The starting design was a nanobody (VHH) of 112 residues, modelled against a CHRD domain-containing protein from Bacteroidota.

Target sequence: MKNADKRISREFVNTGIVLSGAQETPSVPSSAVGTMDVFYTRETRILSYNLKWSGLTGNVAAMHIHGLGPTGFIAGIVQTFSTSSIVRCPTINNTTCGSFSGTLFVDGVVVKENDLLNGFYYLNIHTAAYPGGEIRGQITFQ

Starting nanobody: EVQLVESGGGLVQAGGSLRLSCVASGIDIKDRFMAWYRQPPGNERDWVATIDDDTTDYADSVKGRFTVSRDNAKNTLYLQMNSLEPEDTATYYCWDSEEDIWGQGTLVTVSS

Predicted complex (target, then binder):
């Protein structure tokens, strides 16, 4: 349940957000899984996220934040990530597993604070097998 | 506006060669993850080849026959297709992952 007092809160957190193919639209039959921790503070207007994934069908082609896209809807790109900053898992031939940390400034124009806090942005990972996205998760707060 | 425009498709006899081009505008293709796909008549779009920085990868069905490359000065991605087979008949598309943008496609027909 969304916190009725979020309009007065200054800090917002959610840990263990799941990314999955089932959350893509249309649903993607991938066994890949990701998890994401998100942090936002009104003082800085910076969203921070920490992302881990495993079991992708191939190397990461792109990672994006999309909006406005509530669950079940697709949306345009709001932020793209440099894949050169991906930290690979410490195994040989680990193209399908990794982690990434990044930030997004909530400028009030491209990304609006109310829409962010209402869960209308999502993050997904694209691969060559699934150019429209292999796993997806909504950016939400507790 | 970001655009990708494919060209170089046509009719070719089995065993022949074609080079497809994908000219990009609105982005610089250097070091980007880009790929070629193809859609055979009446079928779904299949992955063909990927280039990511200098690393390339290919579908098993085209390994050894197709080569993906890019010319940064011309902002153009290429697919060199050798030893073509009738099964290579398809509309070929280039894709830029970062912008999630597709070209309009170019038709390749390989006759027996």
């Amino acid at each position: 349940m969304k916190n009725a007092d979020k309009r007065i809160s200054r800090e917002f957190v959610n840990t263990g957000i799941v990314l999955s193919g089932a959350q893509e639209t249309p649903s993607v039959p991938s066994s890949a899984v990701g998890t994401m921790d998100v942090f936002y503070t009104r003082e800085t207007r910076i969203l921070s996220y920490n992302l881990k994934w495993s079991g992708l069908t191939g190397n990461v082609a792109a990672m994006h934040i999309h909006g406005l896209g509530p669950t079940g809807f697709i949306a345009g790109i709001v932020q793209t990530f440099s894949t050169s900053s991906i930290v690979r898992c410490p195994t040989i031939n680990n193209t399908t597993c990794g982690s990434f940390s990044g930030t997004l400034f909530v400028d009030g124009v491209v990304v609006k604070e109310n829409d962010l806090l209402n869960g209308f942005y999502y993050l997904n990972i694209h691969t060559a097998a699934y150019p429209g996205g292999e796993i997806r998760g909504q950016i939400t707060f507790q | 506006e970001v655009q990708l425009v494919e060209s170089g498709g046509g009719l070719v006899q089995a065993g022949g060669s074609l080079r497809l081009s994908c000219v990009a505008s609105g982005i610089d293709i250097k070091d980007r993850f880009m790929a070629w796909y193809r859609q055979p008549p009446g079928n779904e779009r299949d992955w063909v080849a990927t280039i990511d920085d200098d690393t390339t990868d290919y579908a098993d069905s085209v390994k050894g026959r197709f080569t993906v490359s890019r010319d940064n000065a011309k902002n153009t991605l290429y697919l060199q297709m050798n030893s073509l087979e009738p099964e290579d008949t398809a509309t070929y598309y280039c894709w830029d992952s970062e912008e999630d943008i597709w070209g309009q496609g170019t038709l390749v027909t390989v006759s027996s």

Residues are numbered sequentially along each chain, not by an antibody scheme. The nanobody's CDR1 placed Phe33 against target Val60 and Ala61, and Asp52 of CDR2 hydrogen-bonded to target Asn59. In CDR3, Trp95 lay against target Ala61 and Pro131, and Ser97 touched Ala61 and hydrogen-bonded to its backbone. Neighboring Glu98 rested on target Thr80 and made a backbone hydrogen bond to target His64. From the framework, Tyr37 hydrogen-bonded to the backbone of target Ala128, Trp47 covered that alanine, and Tyr37 and Trp102 met target Pro131.

All structures and binding effects here are computed estimates that only experiments could confirm.

The first candidate, Phe33Ala + Glu99Asp, was far inferior by the score to the starting design, which remained the baseline. Alanine removed the ring that had covered target Val60 and Ala61, while aspartate shortened a CDR3 side chain that only grazed target Ile77. The nanobody could no longer be placed reliably. Loss of the ring seemed the likelier cause, although the two effects were not separated.

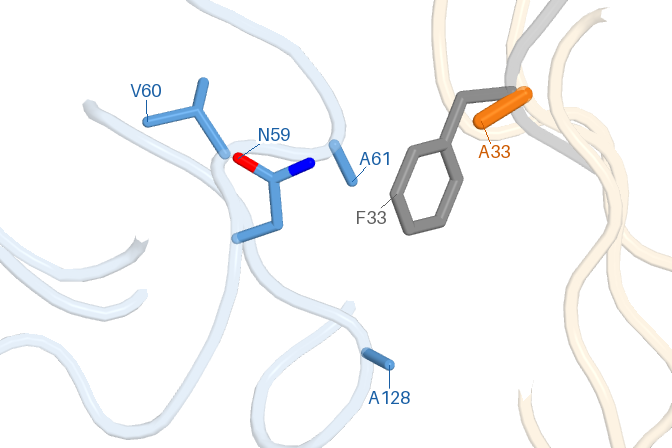
Phe33Ala overlaid on the baseline pose, with the old side chain gray, the new one orange and target Asn59, Val60, Ala61 and Ala128 blue. In every panel, a dashed line is a polar contact in that particular model; the text counts only contacts that most of the models share.

Ser97Trp was predicted to bind much worse. The small CDR3 serine had sat against target Ala61 and bonded to its backbone, whereas tryptophan gave no dependable binding arrangement. There was probably too little room for an indole so close to the target strand.

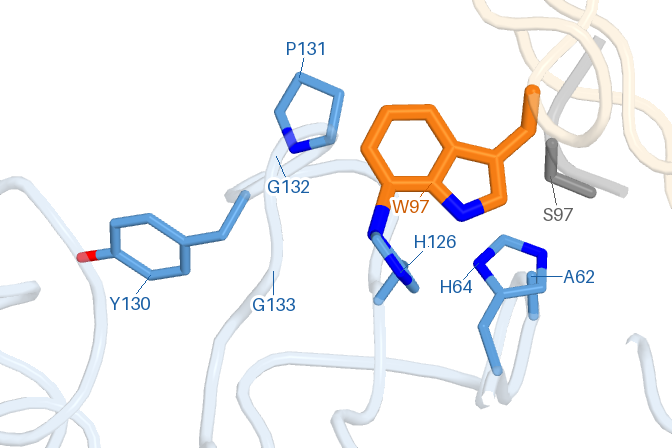
Ser97Trp with target Ala62, His64, His126 and Pro131.

With Phe33Gly + Asp100Gly, the modelled interface deteriorated sharply. The ring over target Val60 and Ala61 was again deleted, together with a CDR3 aspartate that made only glancing contact, and the placement became uncertain. Lost packing and the added flexibility of two glycines could both have contributed.

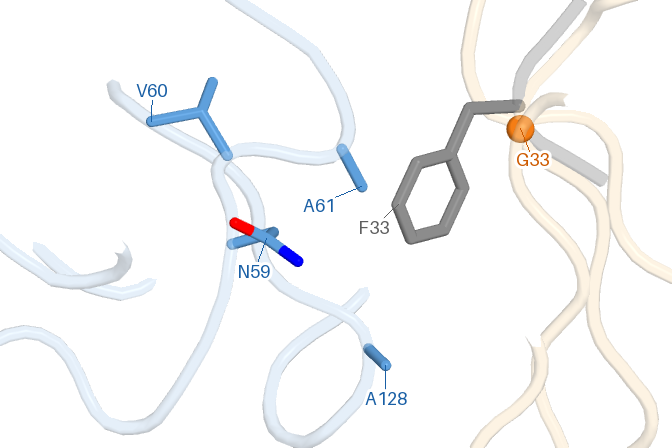
Phe33Gly with target Asn59, Val60, Ala61 and Ala128.

Phe33Asn + Thr50Asp was computed to be strongly unfavorable. A polar amide replaced the ring on target Val60 and Ala61, and a charge replaced the CDR2 threonine that brushed target Ala128. No trustworthy complex emerged. Both new groups prefer water and plausibly suited these nonpolar neighbors poorly.

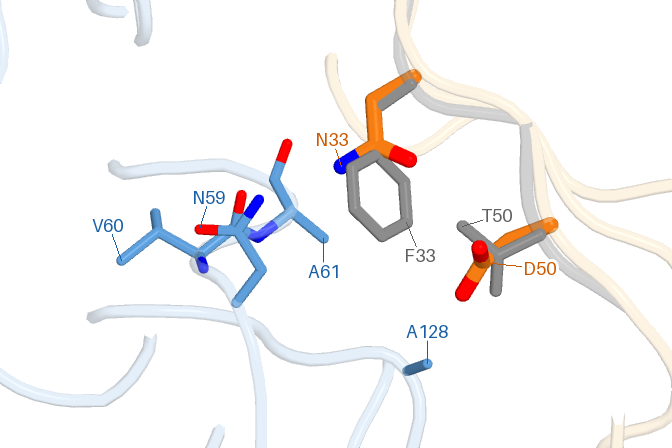
Phe33Asn + Thr50Asp overlaid on the baseline pose, near target Val60, Ala61 and Ala128.

Asp100Leu was predicted to bind much better and became the baseline. The CDR3 aspartate had only skimmed target His64, Ile77, His126 and Pro131, but leucine settled against His64, Ile77 and His126. Histidine rings offer flat packing surfaces as well as polar nitrogens. Together with the isoleucine, they apparently formed a patch that leucine could cover without the cost of burying a charge.

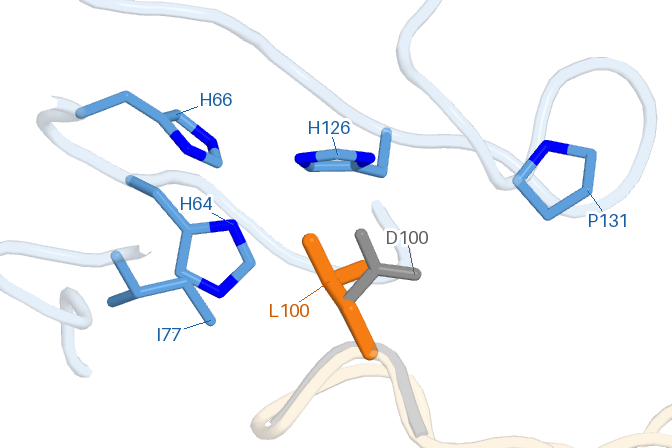
Asp100Leu with target His64, His66, Ile77, His126 and Pro131.

Against this new baseline, Asp52Tyr + Leu100Ser was markedly inferior by the score. Tyrosine replaced the aspartate bonded to target Asn59, and serine replaced the leucine on target His64, Ile77 and His126. The model found no convincing fit. Serine was probably too small and polar for that patch, but this pair alone could not apportion the loss.

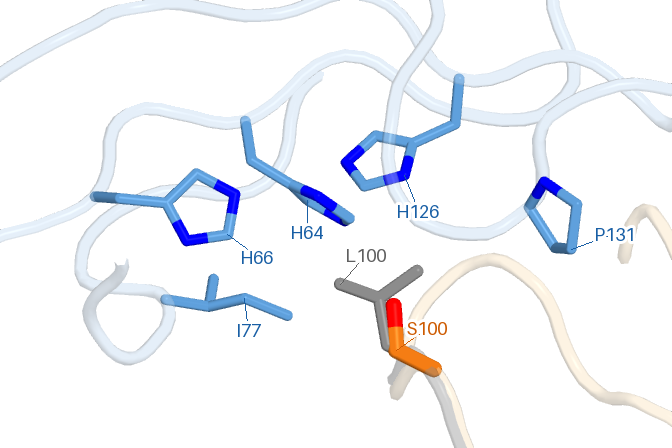
Leu100Ser with target His64, His66, Ile77, His126 and Pro131.

The modelled interface deteriorated greatly with Phe33Tyr + Leu100Ile. One substitution added a hydroxyl to the ring that now touched target Val60, Ala61 and Ala128. The other moved the branch point of the side chain lying on target His64, Ile77 and His126. Although both were conservative, the complex was too uncertain for its contacts to explain the result.

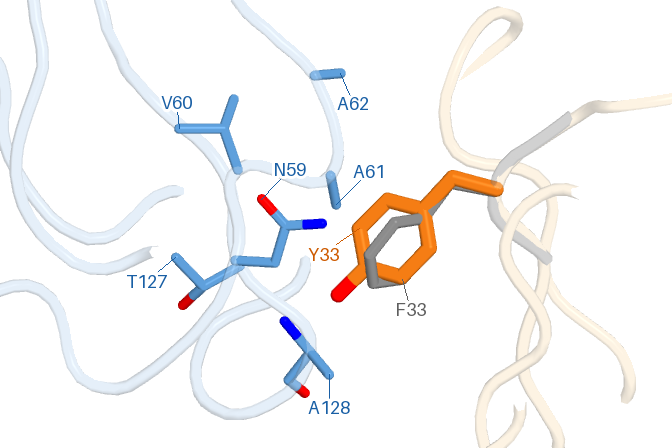
Phe33Tyr overlaid on the baseline pose, near target Val60, Ala61, Thr127 and Ala128.

Ser97Asp + Leu100Asp was computed to be highly unfavorable. It put carboxylates where serine had bonded to target Ala61 and where leucine had covered the histidine and isoleucine patch, leaving no reliable pose. Stripping water from two nearby negative charges in CDR3 may have been too costly.

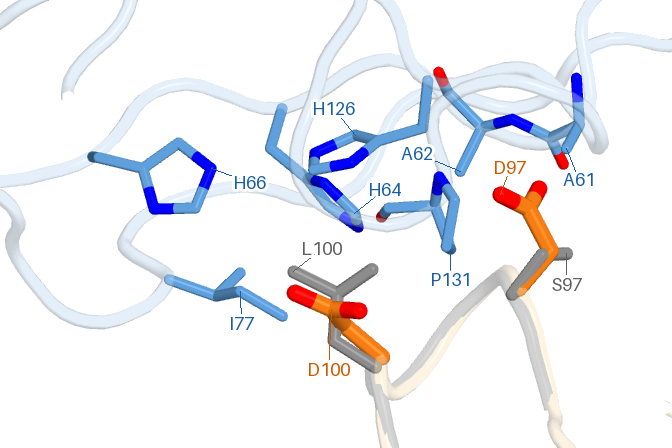
Ser97Asp + Leu100Asp overlaid on the baseline pose, near target Ala61, His64, Ile77 and His126.

Phe33Tyr + Thr50Val was superior by the score, and both substitutions were carried forward. Tyrosine rested on target Ala61, where phenylalanine had also reached Val60 and Ala128. Valine, like threonine, only brushed target Ala128. These contacts did not explain the gain, and neither substitution could be credited alone. Tyrosine was evidently acceptable here, however, which cast suspicion on isoleucine in the earlier pair.

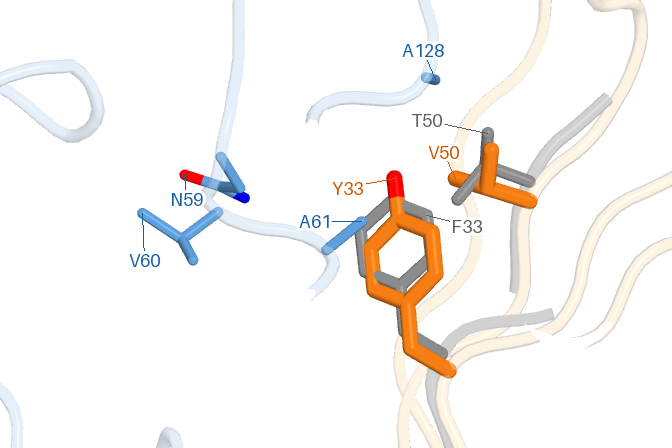
Phe33Tyr + Thr50Val with target Asn59, Val60, Ala61 and Ala128.

The next candidate, Trp95Val, was predicted to bind far worse. The broad CDR3 indole had spanned target Ala61 and Pro131, and with valine the nanobody had no well-defined position. A short side chain presumably could not bridge the target's strand and loop.

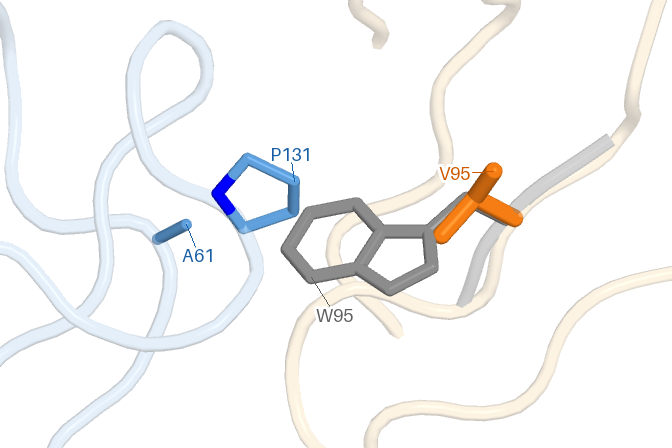
Trp95Val overlaid on the baseline pose, beside target Ala61 and Pro131.

Leu100Asn caused the modelled interface to deteriorate substantially. Leucine's packing against target His64, Ile77 and His126 gave way to faint contact with Ile77, His126 and Pro131. Since asparagine is roughly similar in shape, the result suggested that nonpolar character mattered here.

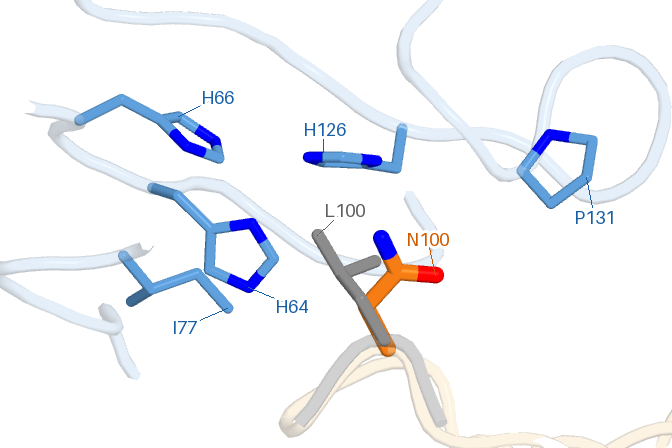
Leu100Asn with target His64, His66, Ile77, His126 and Pro131.

Leu100Asp, a return to the starting residue, was far inferior by the score. Aspartate merely grazed target His64, Ile77 and Pro131 instead of covering the patch as leucine had. The preference for leucine thus persisted after the changes in CDR1 and CDR2.

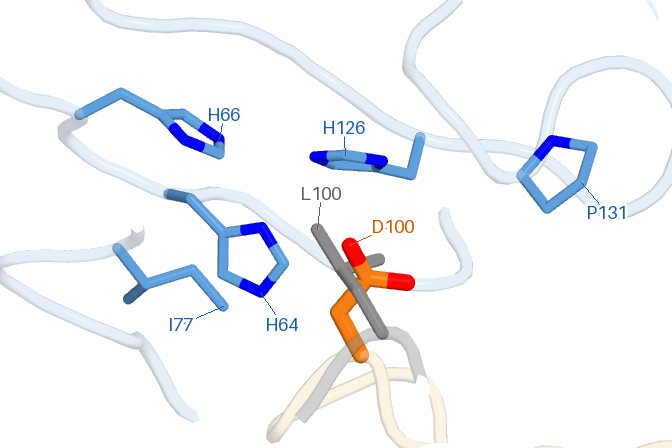
Leu100Asp with target His64, His66, Ile77, His126 and Pro131.

For Ser97Ile, the computed effect was strongly unfavorable. Isoleucine removed the hydroxyl bonded to the backbone of target Ala61 and added branched bulk, and no credible placement remained. As with tryptophan, crowding was a reasonable explanation, though the missing hydrogen bond was another possibility.

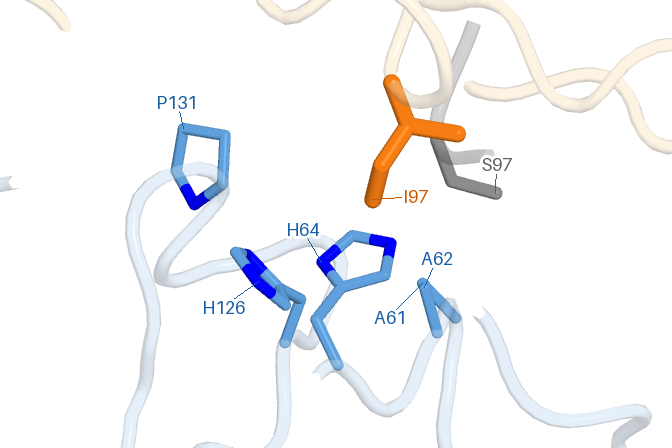
Ser97Ile with target Ala61, Ala62, His64, His126 and Pro131.

With Asp52Tyr + Ser97Ala, the modelled interface improved, and the pair entered the baseline. By this stage the nanobody's Asp52 had no consistent target contact, whereas tyrosine both lay against target Asn59 and hydrogen-bonded to it. Alanine gave up serine's hydrogen bond but stayed against target Ala61. The new tyrosine contacts may have supplied the gain, although neither substitution was tested alone. The serine bond appeared dispensable, pointing to size as the trouble with tryptophan and isoleucine.

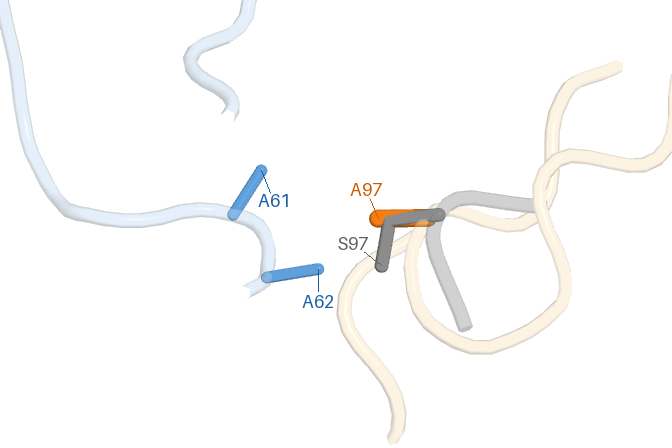
Ser97Ala with target Ala61 and Ala62.

Ala97Gly was predicted to bind much worse. It removed the methyl group touching target Ala61, and the complex could not be modelled with confidence. Smallness alone was therefore insufficient. Glycine may have left a gap, loosened CDR3, or both.

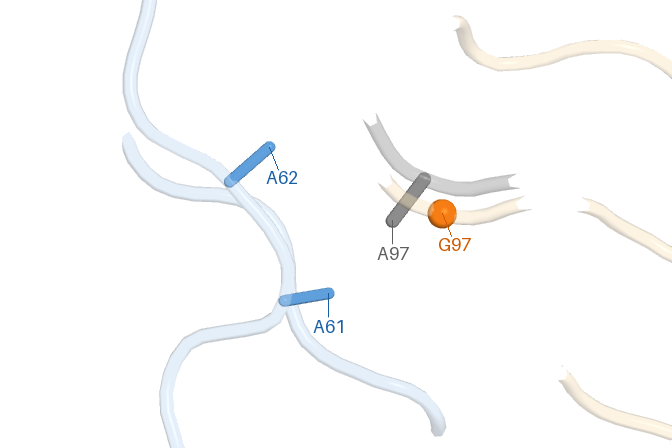
Ala97Gly with target Ala61 and Ala62.

By the score, Glu98Tyr + Leu100Ile was greatly inferior. Tyrosine kept the backbone hydrogen bond to target His64 and the contact with target Thr80, and added a backbone hydrogen bond to Thr80. Isoleucine met the same target residues as leucine, so the contacts did not account for the loss. Both candidates containing Ile100 had fared poorly, hinting at a shape mismatch, but each carried a second substitution.

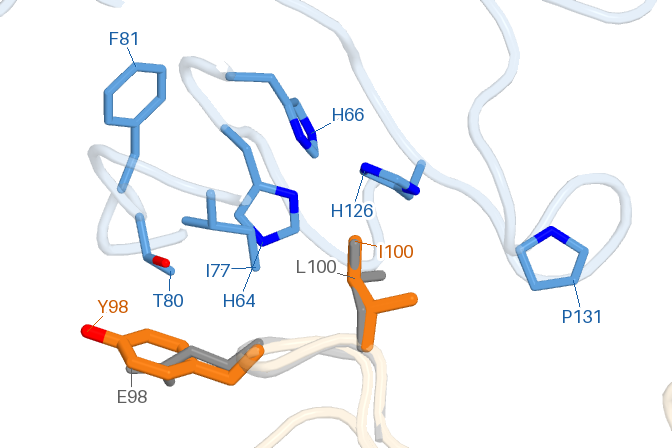
Glu98Tyr + Leu100Ile with target His64, Ile77, Thr80 and His126.

The reversion Tyr33Phe was computed to be highly unfavorable. Tyrosine lay against target Val60 and Ala61 in this baseline, and phenylalanine kept both contacts while adding target Ala128. The comparison isolated the hydroxyl as valuable in this background, but no hydrogen bond to the target was seen that would explain why.

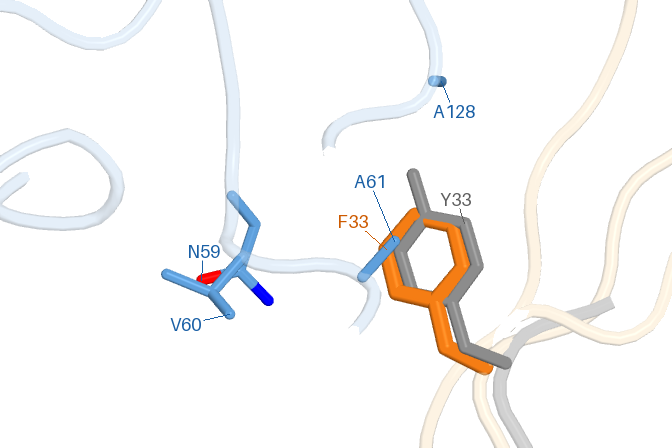
Tyr33Phe with target Asn59, Val60, Ala61 and Ala128.

The best design overall carried Phe33Tyr + Thr50Val + Asp52Tyr + Ser97Ala + Asp100Leu. It was predicted to bind far better than the starting nanobody, and its interface was modelled with confidence.

Final nanobody: EVQLVESGGGLVQAGGSLRLSCVASGIDIKDRYMAWYRQPPGNERDWVAVIYDDTTDYADSVKGRFTVSRDNAKNTLYLQMNSLEPEDTATYYCWDAEELIWGQGTLVTVSS

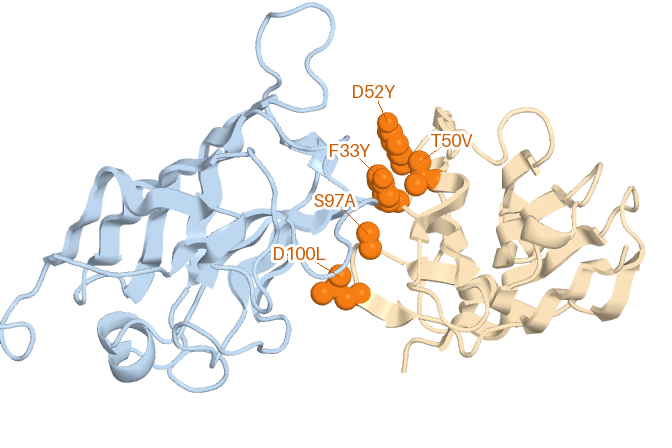
The whole final complex, with the target pale blue, the nanobody pale orange and the side chains that differ from the start as orange spheres.

Taken together, the predictions favored a binder that covered this target with aromatic and nonpolar side chains. The clearest preference was for leucine at binder position 100, against target His64, Ile77 and His126. Around target Ala61, they favored tyrosine over phenylalanine at 33, tryptophan at 95, and a small residue, alanine or serine, at 97. Tyr52 against target Asn59 and Val50 near target Ala128 were supported only as members of pairs. The binder's Tyr37, Trp47 and Trp102 held the target's Ala128 and Pro131 loop but were never varied, while position 98 contributed a backbone hydrogen bond to target His64. The predictions argued against polar or charged residues at 100, bulk or glycine at 97, and shrinking Trp95. On the weaker evidence of paired substitutions, they also discouraged isoleucine at 100 and removal of the ring at 33.